Redesigning a three-helix minibinder against a carboxymuconolactone decarboxylase-like protein

The target is a carboxymuconolactone decarboxylase-like domain-containing protein from a Frankia bacterium, and the binder is a 90-residue minibinder. The structures here are modelled, and the verdicts on binding are a computer's estimates from those models; nothing has been measured in a laboratory.

Target sequence: MTLQSLRPRGLPGPTGGILTLVSDQQFACAFCVDLHSRDALAAGESSRRLFSVAAWHESPFFTERERAALALTDAVTRLGPDGVPDDVWNTVTKVWTEQEAANLIVAIATINVWNRFAVTTRTPPPTTV
Starting binder: SDAEFKKGKRFRKLILGTYLALLDDIEADIKAEGGSKKQKKAVKKAKKATRKAIKKVDDAKDDDDLDDVDAAIGDVVAAVEELMFLIHNQ

Modelled complex:
């Protein structure tokens, strides 16, 4: 399976993994959370950071750049009538380049689609670890 | 304004370039894994839609043209979603 080829390009090491997980958690996608958590651990991500993604706002474990990406992920995933708030977007553009911001948007949109397919089809996580 | 148009045009080009790079990676994985005819066709369709949208953004001269670009981006998204569906269900 080519699931890894659906991960974001052009983002520094852990950023793709953590933004993916916050999207997975917003969709309550068990398959997605299992897959992406295991992939992040295999790539060397800290388990404490992974456990903290759901509460990233209150956690000290994320950099300014990572927090901007996570805030954007929440805003894009839960679009309200105002779309993405200006303060969320302005923070992204302050700490990420224009190309990196484009990479973030595509990554978030892609994982949101993946989340919808998995939850709709009731895809269970594998039982073998 | 002219500055806002140029910024919006440039950003649309960056989005589309990112989609094309993602599709190149997916195509390489499909070829390496011996993917289905449907998957191969879907990635080619998505790449074609992306290149068409890139040409539209390159040719865009005003905000009305950017509306046409946005419609073409919609086609890219739809093609990527179809591809991802085929990958998910194989």
């Amino acid at each position: 399976m080519t699931l890894q080829s659906l991960r974001p390009r052009g983002l520094p090491g852990p950023t793709g993994g953590i933004l993916t997980l916050v999207s997975d958690q917003q969709f309550a996608c068990a398959f997605c959370v299992d897959l992406h958590s295991r992939d992040a651990l295999a790539a060397g991500e800290s388990s404490r950071r992974l456990f903290s993604v759901a509460a990233w706002h209150e956690s000290p474990f994320f950099t300014e750049r990572e927090r901007a990406a996570l805030a954007l992920t929440d805003a894009v995933t839960r679009l309200g009538p105002d779309g993405v708030p200006d303060d969320v977007w302005n923070t992204v553009t302050k700490v990420w380049t224009e190309q990196e911001a484009a990479n973030l948007i595509v990554a978030i949109a892609t994982i949101n689609v993946w989340n919808r397919f998995a939850v709709t089809t009731r895809t269970p996580p594998p039982t073998t670890v | 304004s002219d500055a806002e148009f140029k910024k919006g045009k440039r950003f649309r080009k960056l989005i589309l370039g990112t989609y094309l790079a993602l599709l190149d990676d997916i195509e390489a994985d499909i070829k390496a894994e011996g993917g289905s005819k449907k998957q191969k066709k879907a990635v080619k369709k998505a790449k074609k839609a992306t290149r068409k949208a890139i040409k539209k953004v390159d040719d865009a001269k005003d905000d009305d043209d950017l509306d046409d670009v946005d419609a073409a981006i919609g086609d890219v998204v739809a093609a990527v979603e179809e591809l991802m569906f085929l990958i998910h269900n194989q």

The target offers two neighbouring surfaces. One is helical and mostly nonpolar: W89, A101, A102, I105, V106, V113, W114, F117 and A118, with polar E98, Q99 and N103 among them. The other is the loop at the start of the chain, where M1, L3 and L6 sit near the positively charged R7 and R9.

The binder meets them with its first and third helices. On helix 1, F11, L14, I15, T18 and Y19 lie along the target's helices, R10 forms a salt bridge with E98, and D25 forms one with R9. On helix 3, M84, F85 and H88 sit around W114 and F117. Each variant below is built on the best design so far and replaces it only if it is predicted to bind better.

1. The first variant carries I15Y and I87N. It falls far behind in the prediction, so the starting design is kept. I15 of the binder packs on the target's A102, I105 and V106, while I87 packs on M1. The model gives no reliable picture of the new side chains' contacts. Both mutations bring polar groups to places where a nonpolar side chain met nonpolar neighbours, which is a likely reason, but the pair can't be separated.

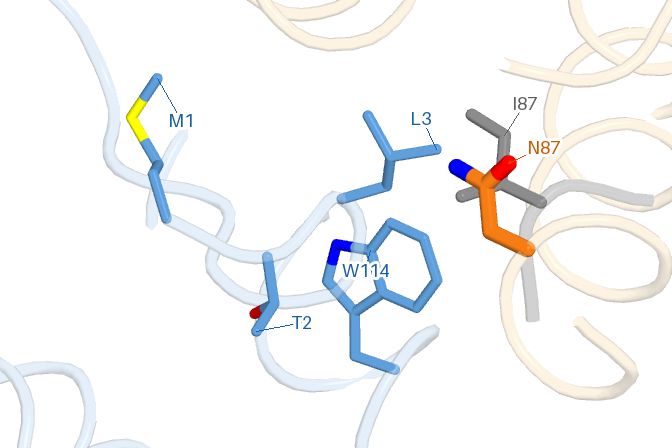
The I87N mutation near target residues M1, L3 and W114, with the old side chain in gray, the new one in orange and the target's residues in blue. The close-ups each come from a single predicted structure, whose polar contacts are dashed; the text counts only contacts that most of the models share.

2. The next variant combines L14A and A21V. Predicted affinity falls, and the starting design stays in place. L14 lies against E98 and Q99 of the target, and A21 against R9. Where the new side chains settle is uncertain. Alanine is much smaller than leucine, so lost packing at position 14 may contribute, but A21V could share the blame.

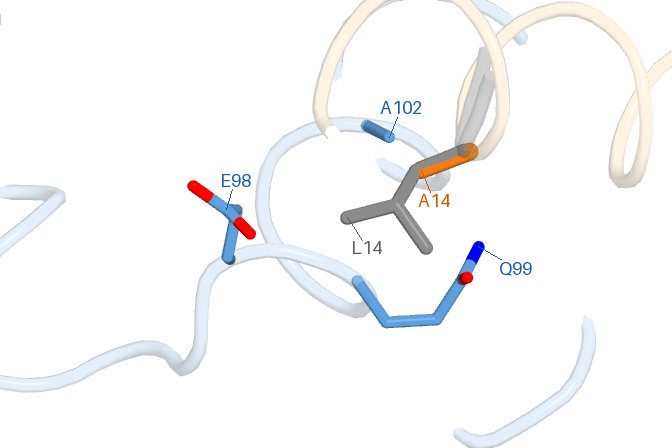
The L14A mutation beside target residues E98, Q99 and A102.

3. Two mutations on helix 3 come together here: M84I and H88F. The result is a predicted gain, and this variant becomes the best design so far. I84 keeps M84's contacts with L6, V113, W114 and F117 but gives up T110. H88 had hydrogen bonds to T121 and T123 of the target; F88 loses them, keeps its packing on W114, F117, A118 and T123, and adds F31. A nonpolar aromatic ring probably suits this greasy patch better than histidine, though the share of each mutation is unknown.

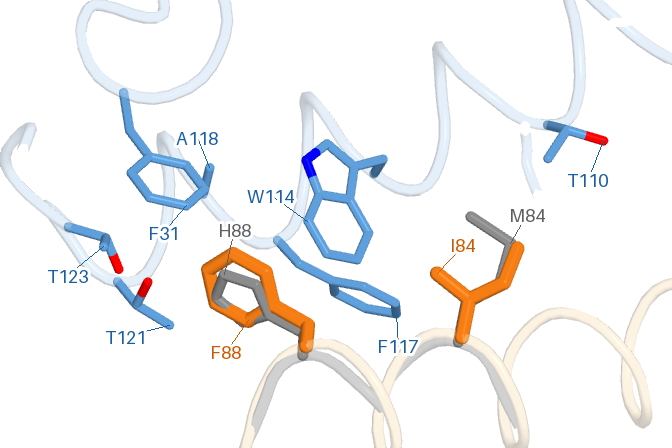
The M84I and H88F mutations among target residues F31, W114, F117 and A118.

4. This variant makes four changes: R10L, F11I, D25S and F85Y. It is predicted to be severely damaging, and the best design so far is unchanged. Before the change, R10 pairs with E98, D25 pairs with R9, F11 packs on W89, E98, A101, A102 and I105, and F85 packs on F117. The variant's own contacts can't be modelled with confidence. R10L and D25S each remove a charge that faced an opposite charge on the target, which may explain part of the loss, but no single mutation can be held responsible.

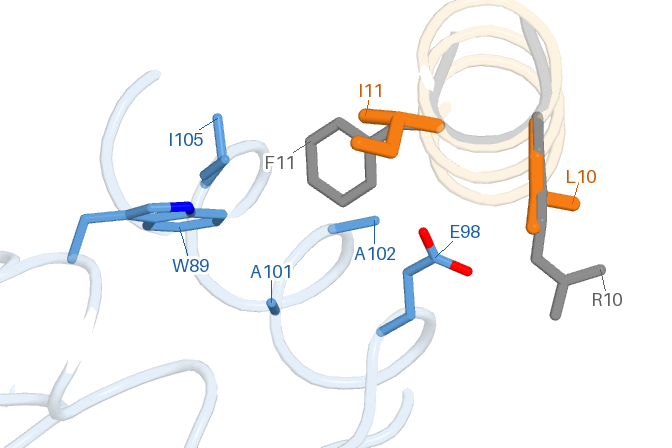
The R10L and F11I mutations, laid onto the earlier design's pose, near target residues W89, E98, A101, A102 and I105.

5. A single mutation, D29A, comes out behind in the prediction and is not carried forward. D29 of the binder hydrogen-bonds to the target's S5. A29 cannot do this with its side chain and rests against L3 instead. The lost polar contact is a plausible cause.

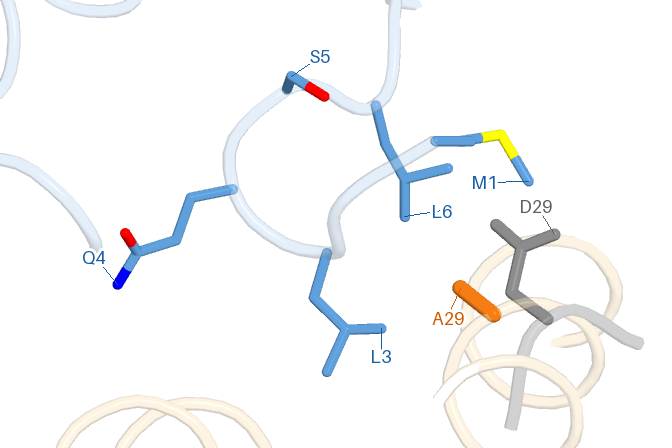
The D29A mutation near target residues L3, S5 and L6.

6. I84V trims one carbon from a side chain on helix 3. It is predicted to be a step down, so I84 stays. Valine still packs on V113, W114 and F117 but no longer reaches L6. Elsewhere the model adds contacts, including a salt bridge between the binder's D29 and the target's R7, yet the prediction still drops. The shorter side chain probably fills this nonpolar site less well.

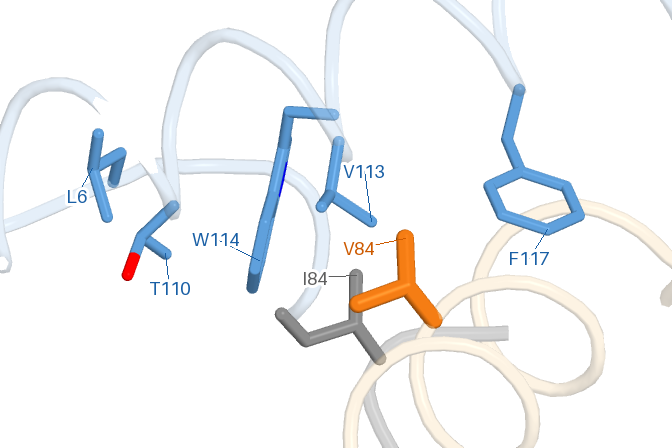
The I84V mutation among target residues L6, V113, W114 and F117.

7. F11L, again a single mutation, brings a large predicted loss, and the best design so far keeps F11. Leucine still touches W89, A102 and I105 of the target, but the contacts with E98 and A101 are gone. A new contact between the binder's E33 and T2 does not make up for it. The likely reason is size: leucine is smaller than phenylalanine and has no aromatic ring.

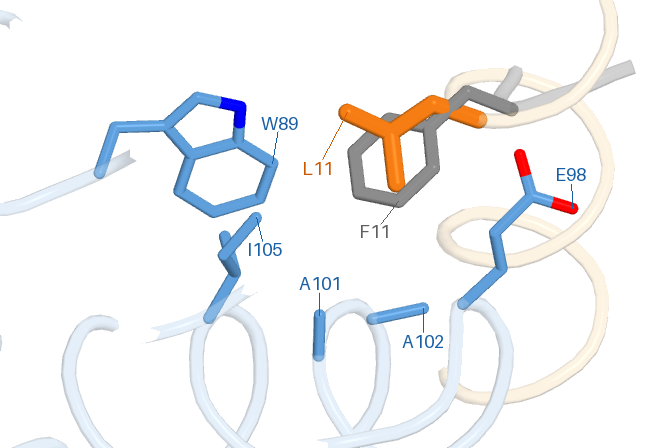
The F11L mutation near target residues W89, E98, A101, A102 and I105.

8. With A21Y, a small residue on helix 1 becomes a large aromatic one. Predicted affinity drops, and A21 is retained. Alanine and tyrosine both pack on the target's R9, so the contacts don't explain the loss. Tyrosine's bulk may be awkward here, but that is a guess.

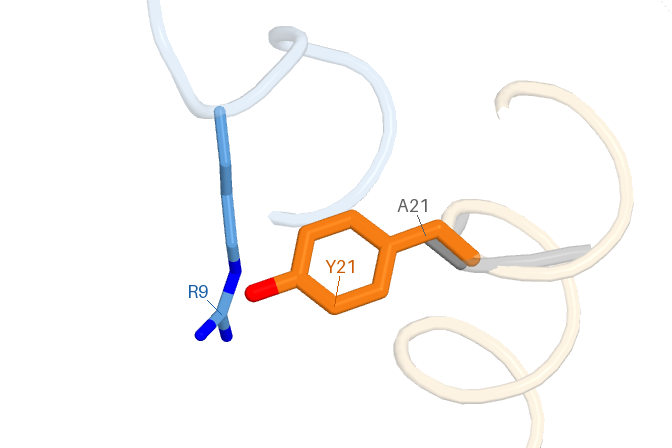
The A21Y mutation beside target residue R9.

9. Y19M replaces an aromatic side chain with a flexible one. The variant is predicted to be weaker, and Y19 remains. Tyrosine packs on the target's V106, whereas methionine only grazes it. The binder's Q90 gains a contact with M1, without offsetting the change. Losing the aromatic ring against V106 is a reasonable explanation.

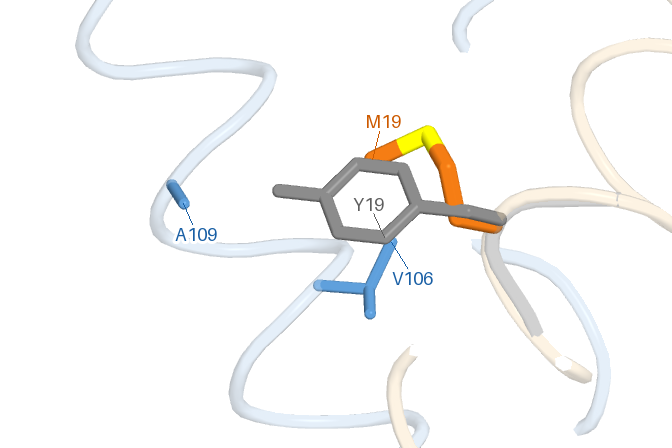
The Y19M mutation near target residues V106 and A109.

10. Four mutations arrive together: T18E, D25E, E81L and F85Y. The prediction is a heavy loss, and nothing is carried forward. T18 hydrogen-bonds to Q99 and N103 while packing on N103 and V106; D25 pairs with R9; E81 packs on V113; F85 packs on F117. The new contacts are unclear. Glutamate is larger than threonine and charged, so it may fit poorly beside V106, but the other three changes could matter as much.

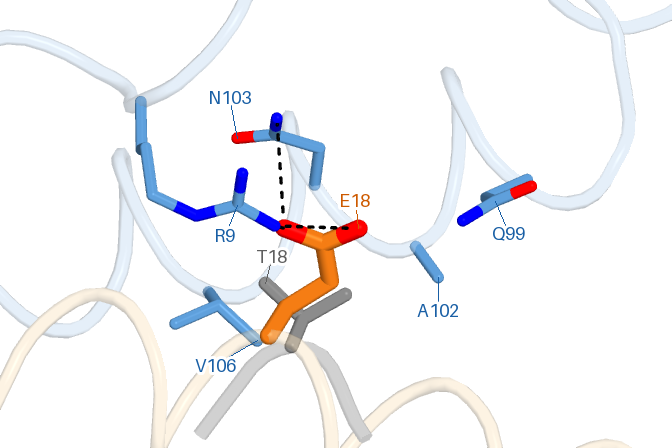
The T18E mutation near target residues Q99, A102, N103 and V106.

11. I26L exchanges one nonpolar side chain for another of the same size. It is predicted to be tolerated, with affinity about level, so the best design so far stays as it is. I26 packs on the target's S5, while L26 makes only light contact with L3 and L6. The binder's E33 also gains a hydrogen bond to the backbone of T2. These small shifts may roughly cancel.

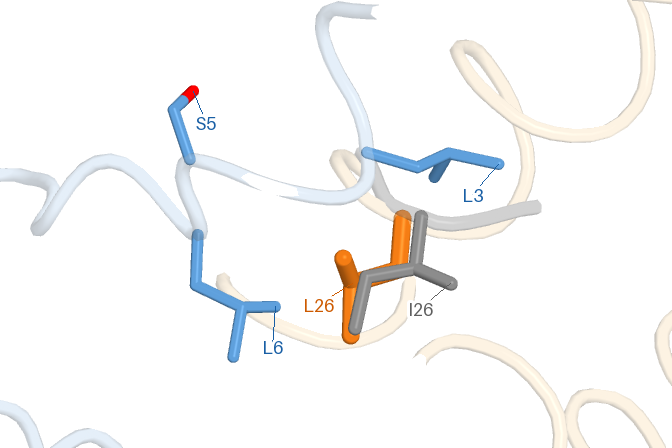
The I26L mutation near target residues L3, S5 and L6.

12. This variant joins L16A, I26T, D29A and F85W. It comes out ahead in the prediction and becomes the best design so far. Position 16 has no steady target contact before or after. T26 packs on L6 rather than S5, A29 again trades a hydrogen bond with S5 for packing on L3, and W85 keeps F117 while adding T121. A21 loses its contact with R9. Tryptophan's larger ring may help at position 85, but the gain belongs to the group. D29A was predicted to be harmful alone, so its companions seem to offset or change its effect.

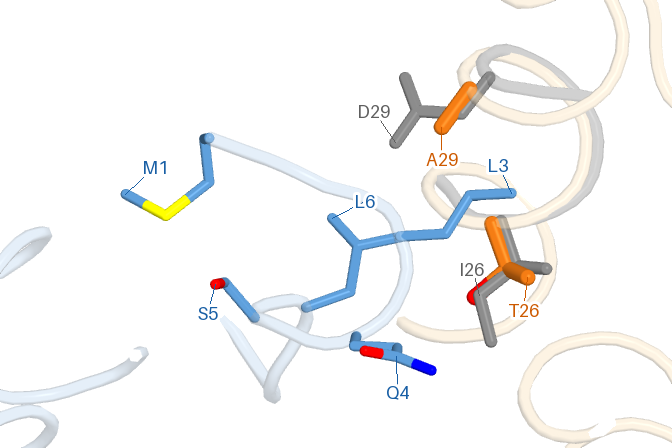
The I26T and D29A mutations near target residues L3, S5 and L6.

13. Q39M alters a residue on helix 2 that has no steady contact with the target. On its own it yields a predicted gain, and it is carried forward. M39 makes a slight contact with L3. A nonpolar side chain suits a leucine neighbour, but so light a touch hardly accounts for the whole improvement.

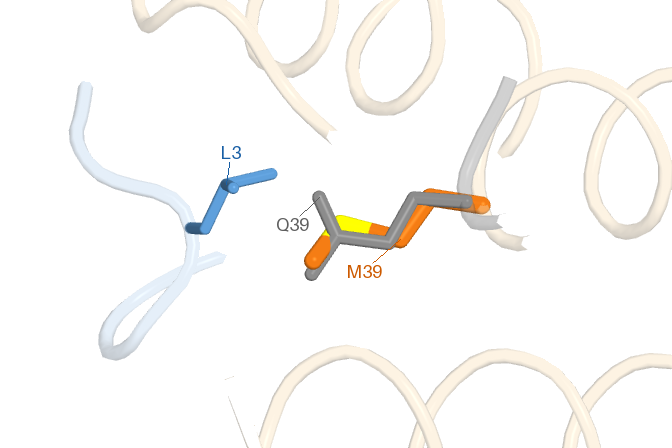
The Q39M mutation near target residue L3.

14. I84A cuts the side chain at position 84 down further than valine did. It is predicted to be a loss, and isoleucine is kept. I84 packs on V113, W114 and F117; A84 holds on to W114 alone. The binder's E33 and I87 also lose their packing on L3, although T26 gains a hydrogen bond to the backbone of S5. Too little nonpolar bulk is the probable problem.

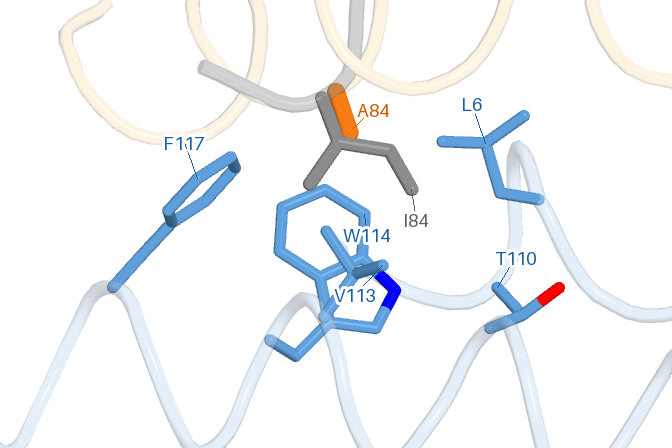
The I84A mutation among target residues V113, W114 and F117.

15. K7E and L14Q form the next pair. The variant is expected to bind less well, and the best design so far stands. K7 lightly touches the target's E98, and E7 has no steady contact. Q14 still packs on E98 and Q99, as L14 did, while the binder's L22 loses L6. Placing a negative charge near the negative E98 is unlikely to help, but L14Q may also contribute.

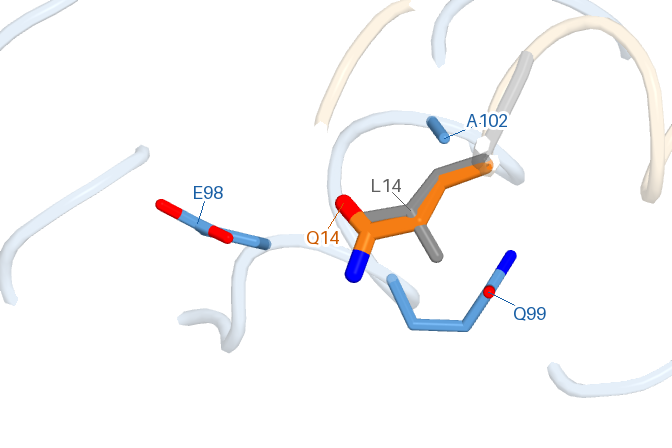
The L14Q mutation beside target residues E98, Q99 and A102.

16. This variant brings I15A, Y19R, E81K and F88N. It drops far behind in the prediction, and the best design so far is unchanged. I15 packs on A102, I105 and V106, Y19 on V106, E81 on V113, and F88 on W114, F117, A118, T121 and T123. The replacements have no dependable modelled contacts. Three nonpolar or aromatic side chains become smaller or more polar, which probably weakens the packing, though the four effects can't be told apart.

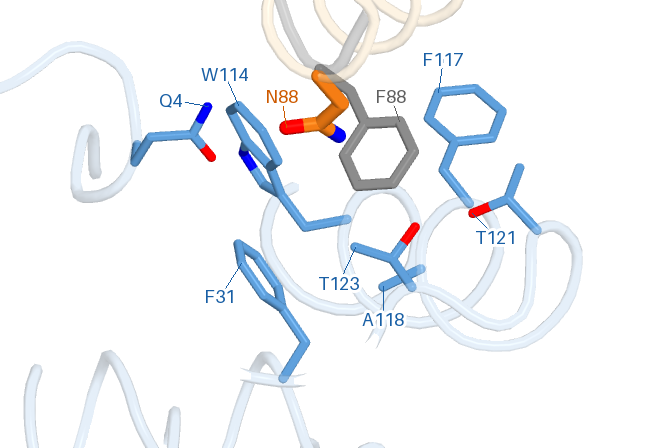
The F88N mutation, laid onto the earlier design's pose, near target residues F31, W114, F117, A118 and T121.

The best design overall is the one that added Q39M. It differs from the start by L16A, I26T, D29A, Q39M, M84I, F85W and H88F, and it is predicted to bind far better than the starting design.

Final binder: SDAEFKKGKRFRKLIAGTYLALLDDTEAAIKAEGGSKKMKKAVKKAKKATRKAIKKVDDAKDDDDLDDVDAAIGDVVAAVEELIWLIFNQ

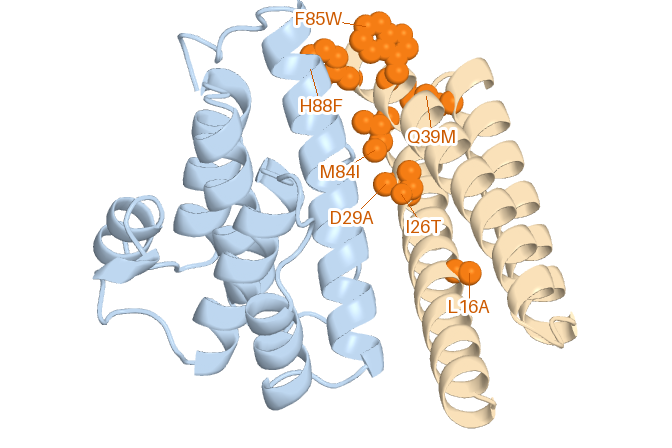
The whole final complex, with the target in pale blue, the binder in pale orange and the side chains that differ from the start shown as orange spheres.

What this target wants from a binder

The predictions favor a well-filled, nonpolar interface with a few matched charges. The clearest lesson is at position 11, where phenylalanine sits against W89, A101, A102 and I105: changing it to leucine alone carries a large predicted cost. At position 84, facing V113, W114 and F117, isoleucine is favored over valine and alanine, each tested singly. Position 19 favors tyrosine over methionine against V106.

Around W114, F117 and A118, phenylalanine at 88 and tryptophan at 85 each arrived in a winning combination, so aromatic side chains look suitable there, without proof for either alone. Leucine at 14 and isoleucine at 15 also seem worth keeping, since every change tried there was part of a losing group.

For charge, the sensible course is to keep R10 facing E98 and D25 facing R9, although their changes were never isolated. Position 21 is best left small: tyrosine loses alone, and valine was in a losing pair.

The target's opening loop looks more forgiving. Position 26 accepts leucine with little predicted change and threonine within a winning group, and methionine at 39 is predicted to help near L3. Alanine at 29 seems to depend on its surroundings, losing alone but appearing in a winning group. The main thing to avoid is shrinking the side chains at 11 and 84. Putting polar or charged groups against the nonpolar helices also looks risky, though those changes were tested only in combination.